Student: What surface does this 74-residue helical minibinder cover on its target, the Bacteroidales 2-amino-4-hydroxy-6-hydroxymethyldihydropteridine pyrophosphokinase?

The target sequence is MAIVYLSLGSNLGDRHSLLSAALEMLQTRVGRLLTLSRFYETEPWGFESPHPFLNAVVALRSELKPQDILHITQAIERELGRTQKSNGGVYHDRPIDIDILLHSVYPKVQSPELELPHPQMWQRDFVRMPLSDVAPWLHPEAPTPNL

The starting binder is SPERYRELAERIVDLIEESFAILRVLRDDEESRRVRREFYELIGEALRSGDLEKAIEAFEEFLEFLRRKARRQQ

Tutor: It covers strands bearing the target's Ile3, Arg32, Leu34, Thr35 and Arg61, and loops around Trp137 and His139. All structures and binding effects here are model predictions, not experimental findings.

Student: Is the binder's Arg48Asp mutation predicted to improve on the starting design, our incumbent?

Tutor: No, it is a large step backward. Arg48, in helix 2, hydrogen-bonds to target His139 and lies against it and Ala142. Short, acidic aspartate probably cannot replace that long side chain, and no reliable binding pose emerges.

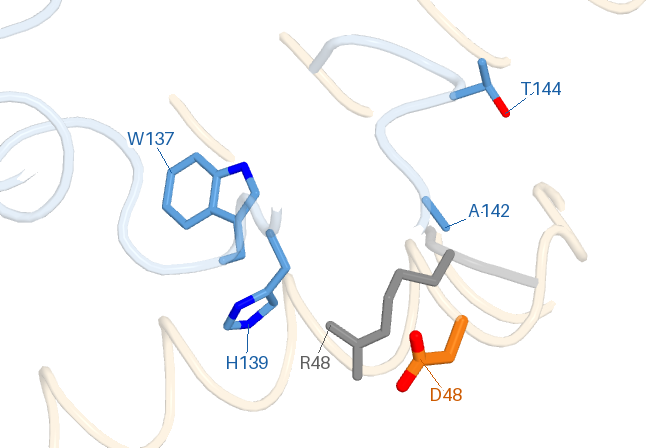
Arg48Asp overlaid on the incumbent's pose near target His139 and Ala142, with the old side chain gray, the new one orange and target residues blue. Each close-up shows one of several predicted models, with close polar atoms joined by dashes; a bond that most other predictions lack is treated as absent in the text.

Student: How does Leu23Ile affect the favourability of binding?

Tutor: It is predicted to stay about level. Neither isomer at this helix 1 position keeps contact with the target. Binder Glu10 gains a hydrogen bond to the backbone of target Met1, without evident benefit.

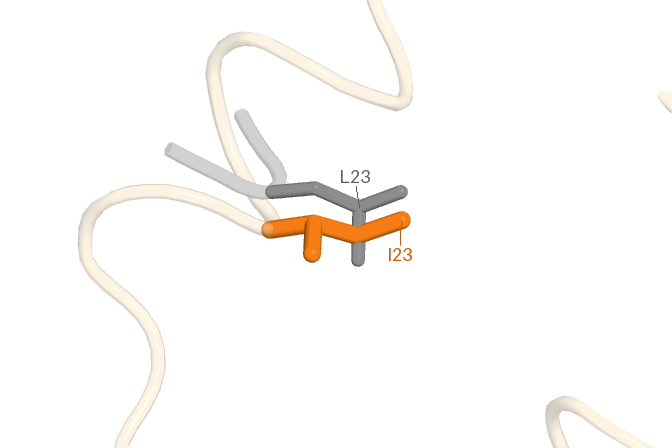
Leu23Ile, with no target residue close enough to draw.

Student: Is the Phe59Tyr candidate a stronger binder?

Tutor: No, it is predicted to be far weaker. Phe59 reaches from helix 3 to target Trp137, and tyrosine leaves the docking uncertain. Its hydroxyl may be hard to accommodate in snug, nonpolar packing.

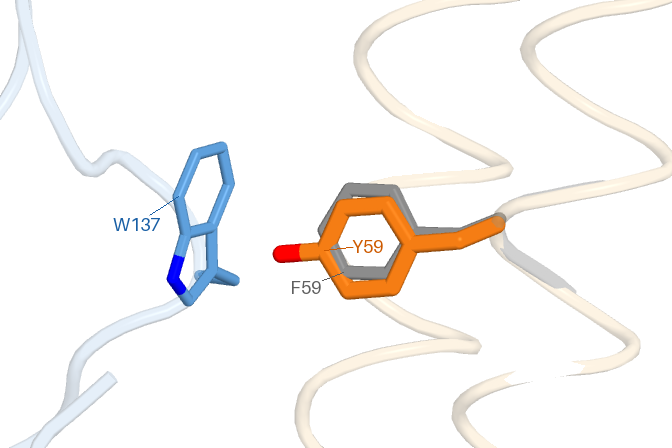
Phe59Tyr overlaid on the incumbent's pose beside target Trp137.

Student: What's the verdict on Arg24Met?

Tutor: Unfavourable, with weaker predicted binding. Arg24, in helix 1, donates a hydrogen bond to the backbone of target Leu34. Methionine's side chain has no donor and finds no lasting contact, which likely explains the decline.

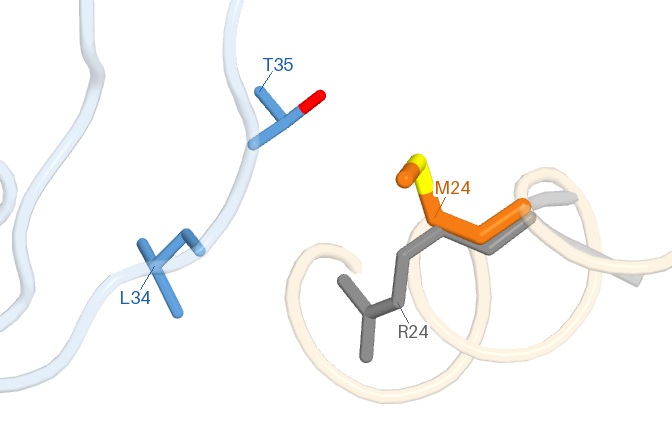
Arg24Met near target Leu34 and Thr35.

Student: Does Ile43Trp make the binder less effective?

Tutor: Yes, much less, the prediction says. Ile43, in helix 2, rests against target Trp137. A bulky indole probably overcrowds that spot, and the candidate has no dependable pose.

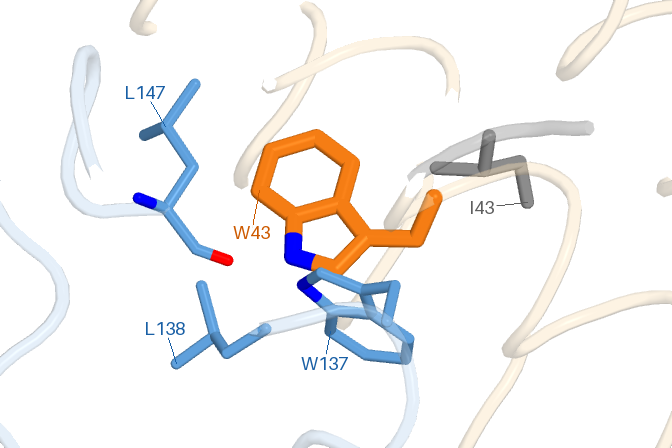
Ile43Trp overlaid on the incumbent's pose near target Trp137, Leu138 and Leu147.

Student: Should we expect improvement from Arg48Tyr?

Tutor: No, expect a steep decline. No convincing complex forms to replace arginine's contacts with target His139 and Ala142. With both an acid and a ring faring badly, this loop may prefer a long, flexible, positive partner.

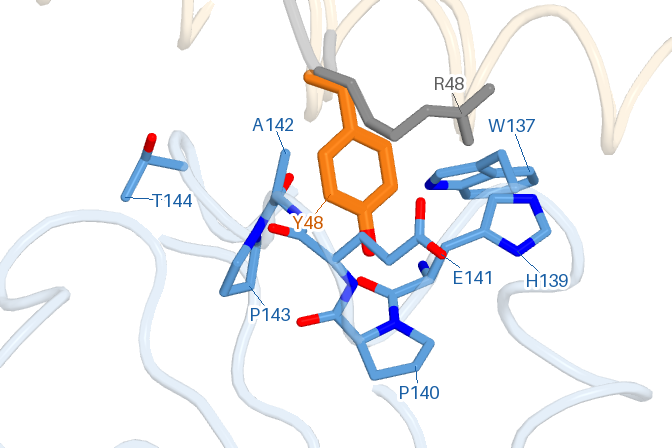
Arg48Tyr overlaid on the incumbent's pose near target His139, Glu141 and Ala142.

Student: Is Tyr5Arg predicted to beat the incumbent?

Tutor: No, it is a step backward. Tyr5, early in helix 1, only grazes target Pro145, and arginine holds no contact. So small a loss hardly explains the result; the added charge may be unwelcome.

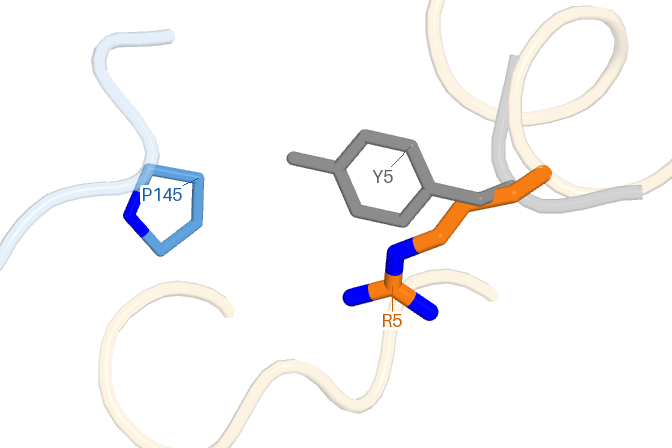
Tyr5Arg near target Pro145.

Student: What does Glu17Lys do to the favourability of binding?

Tutor: It falls sharply in the prediction. Glu17, in helix 1, forms salt bridges with target Arg32 and Arg61 and touches Leu34. Lysine presumably turns attraction into repulsion, and no trustworthy pose remains.

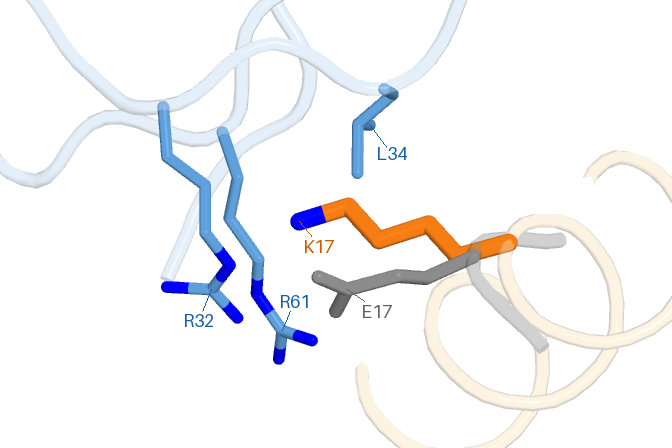
Glu17Lys overlaid on the incumbent's pose near target Arg32, Leu34 and Arg61.

Student: Does Leu47Met give a stronger binder?

Tutor: No, the two are predicted to be about equivalent. Methionine, similarly hydrophobic, keeps this helix 2 position against target Trp137 and Leu147. Binder Glu10 gains a salt bridge to target Arg61, and binder Phe20 meets target Leu34, without a net advantage.

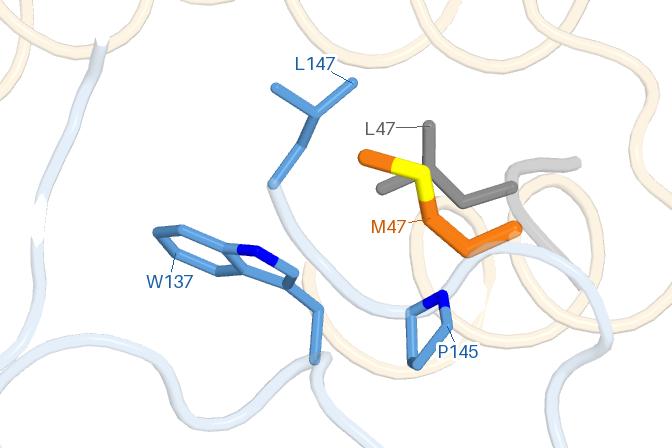
Leu47Met near target Trp137, Pro145 and Leu147.

Student: And the verdict on Phe59Ala?

Tutor: Strongly unfavourable for predicted binding. The ring that meets target Trp137 is gone, and the placement becomes unreliable. Since tyrosine also fares badly, the site seems to need bulk that is wholly nonpolar.

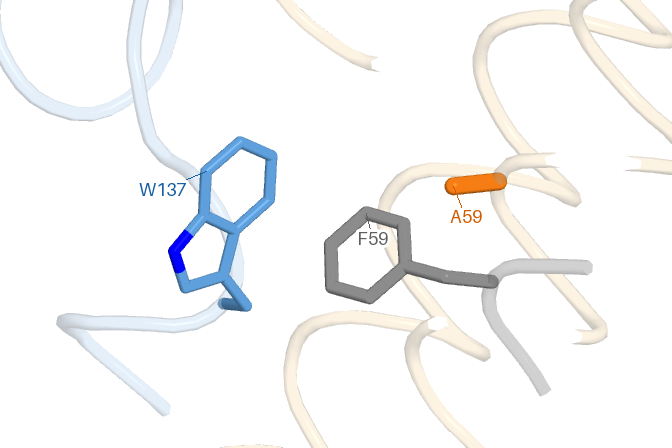
Phe59Ala near target Trp137.

Student: Does Tyr5Leu make the binder less effective?

Tutor: No, it is modelled as about equally effective. Like arginine, leucine loses the light touch on target Pro145, so that contact looks dispensable. Binder Arg48 also loses its hydrogen bond to target His139, suggesting that this bond alone does not explain its importance.

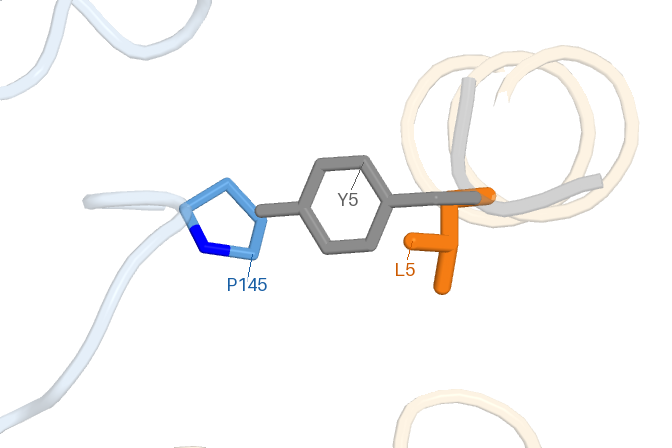
Tyr5Leu near target Pro145.

Student: Should we expect Glu17Gln to help?

Tutor: No, expect a large decline. Glutamine has nearly glutamate's shape but cannot form salt bridges with target Arg32 and Arg61, and the pose becomes uncertain. That points to the negative charge itself.

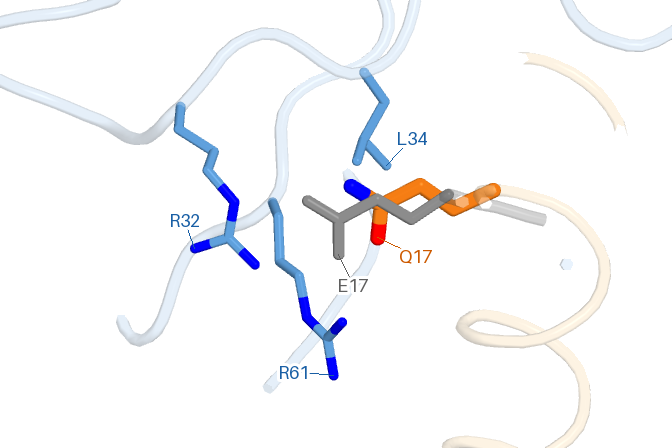
Glu17Gln overlaid on the incumbent's pose near target Arg32, Leu34 and Arg61.

Student: Is Phe62Leu predicted to improve on the incumbent?

Tutor: Yes, and it becomes the new incumbent. Neither side chain at this helix 3 position keeps a target contact, so the effect is probably indirect, perhaps through helix repacking. Binder Tyr5, Glu17 and Phe20 gain packing with target Thr144, Arg61 and Leu34, respectively, while binder Val13, Leu47 and Arg48 lose it with target Arg61, Trp137 and Ala142.

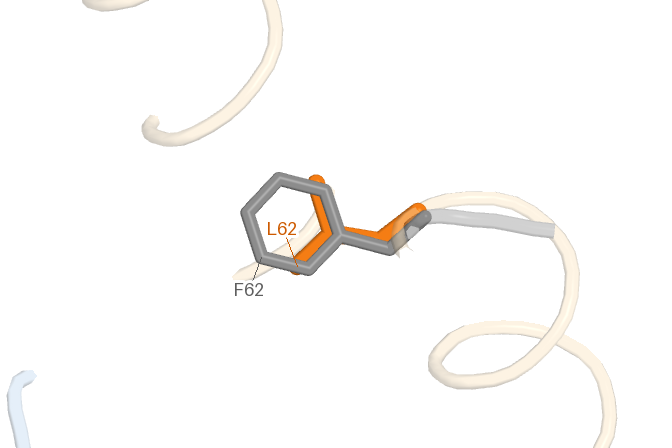
Phe62Leu, with no target residue within drawing range.

Student: How does Glu17Tyr affect the favourability of binding?

Tutor: Predicted favourability drops steeply. Tyrosine can stack against arginine, but apparently that cannot replace glutamate's salt bridges to target Arg32 and Arg61. No credible pose is found.

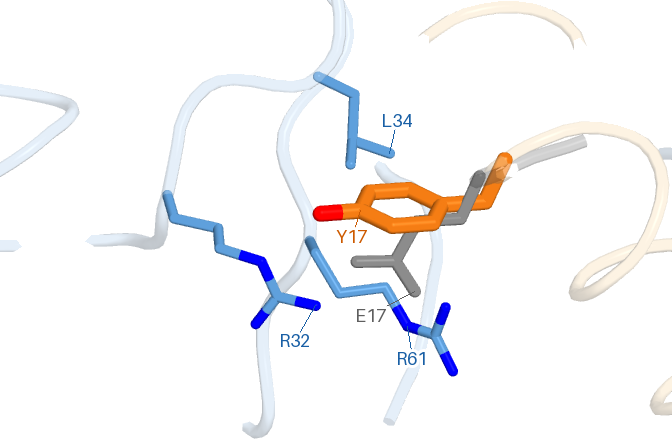
Glu17Tyr overlaid on the incumbent's pose near target Arg32, Leu34 and Arg61.

Student: Is the Val13Ala candidate stronger?

Tutor: Yes, it is predicted to be stronger and takes over as incumbent, retaining Leu62. Alanine still touches target Ile3, and its smaller size may let helix 1 settle differently. Binder Tyr5 leaves target Thr144 for Pro107 and a hydrogen bond to the Ser104 backbone. Binder Arg6 reaches target Val105, while binder Glu17 loses its packing against target Arg61 but keeps the salt bridge.

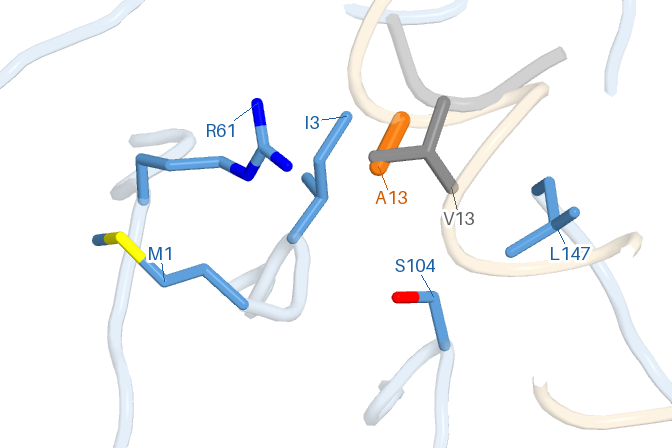
Val13Ala near target Met1, Ile3 and Arg61.

Student: What's the verdict on Ile16Val?

Tutor: Neutral, with predicted binding essentially unchanged. Valine is one carbon smaller but preserves this helix 1 position's contacts with target Ile3 and Trp137. The incumbent keeps isoleucine.

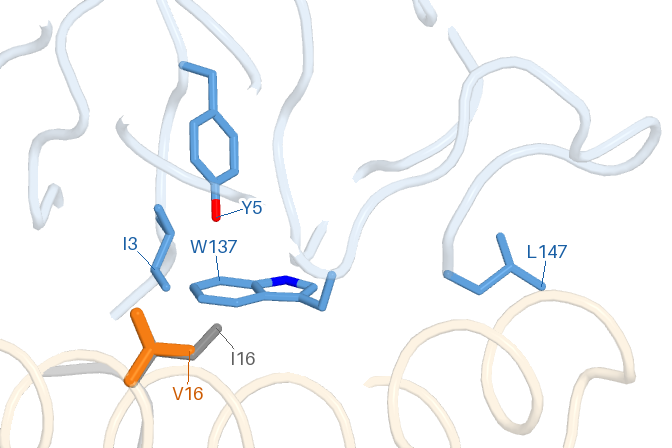
Ile16Val near target Ile3, Trp137 and Leu147.

Student: Does Ile43Ala make the binder less effective?

Tutor: No, it is predicted to be more effective, and it joins the incumbent. Alanine gives up the contact with target Trp137, and binder Tyr5 loses its hydrogen bond to target Ser104. However, binder Arg6, Ala9 and Glu17 gain packing with target Tyr106, Val105 and Arg61, respectively. Given tryptophan's poor showing here, less bulk may let the binder seat better.

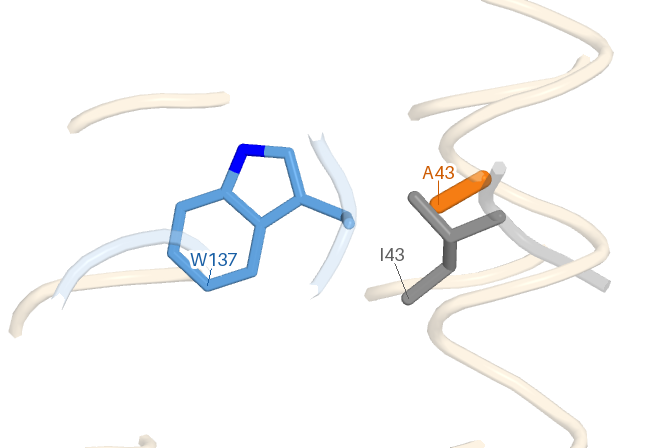
Ile43Ala beside target Trp137.

Student: Should we expect improvement from Glu17Tyr on this incumbent?

Tutor: No, expect a severe decline again. Glutamate still bridges target Arg32 and Arg61 and lies against Leu34, whereas tyrosine yields no reliable complex. The apparent need for charge persists.

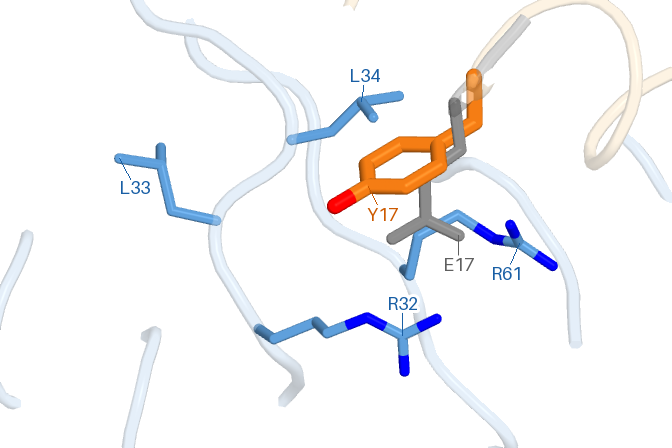
Glu17Tyr overlaid on the incumbent's pose near target Arg32, Leu33, Leu34 and Arg61.

Student: Which design comes out best overall?

Tutor: Val13Ala/Ile43Ala/Phe62Leu, which is predicted to bind far better than the start, with a confidently modelled interface.

Its sequence is SPERYRELAERIADLIEESFAILRVLRDDEESRRVRREFYELAGEALRSGDLEKAIEAFEELLEFLRRKARRQQ

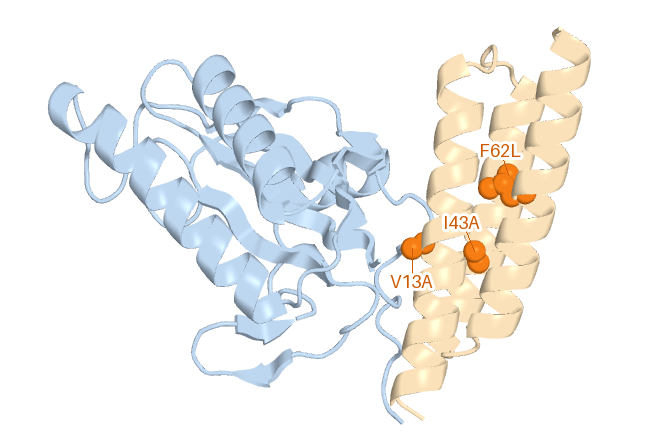
The final complex, with the target pale blue, the binder pale orange and side chains that differ from the start as orange spheres.

Student: What does this target want from a binder?

Tutor: The predictions favor a negative charge at binder position 17, facing target Arg32 and Arg61, and a hydrogen-bond donor like Arg24 for the target's Leu34 backbone. They favor Phe59 against target Trp137 and Arg48 beside target His139. Binder Phe20, Tyr40 and an aliphatic residue at 16 also surround Trp137, and binder Asp14 pairs with target Arg61, though positions 14, 20 and 40 are untested.

Smaller hydrophobic side chains are favored at binder positions 13, 43 and 62, with the start of helix 1 lying along the target's Val105 to Pro107 loop. The predictions argue against neutralising or reversing the charge at 17, enlarging 43, shrinking 59 or adding a hydroxyl to it, and placing methionine at 24, aspartate or tyrosine at 48, or arginine at 5.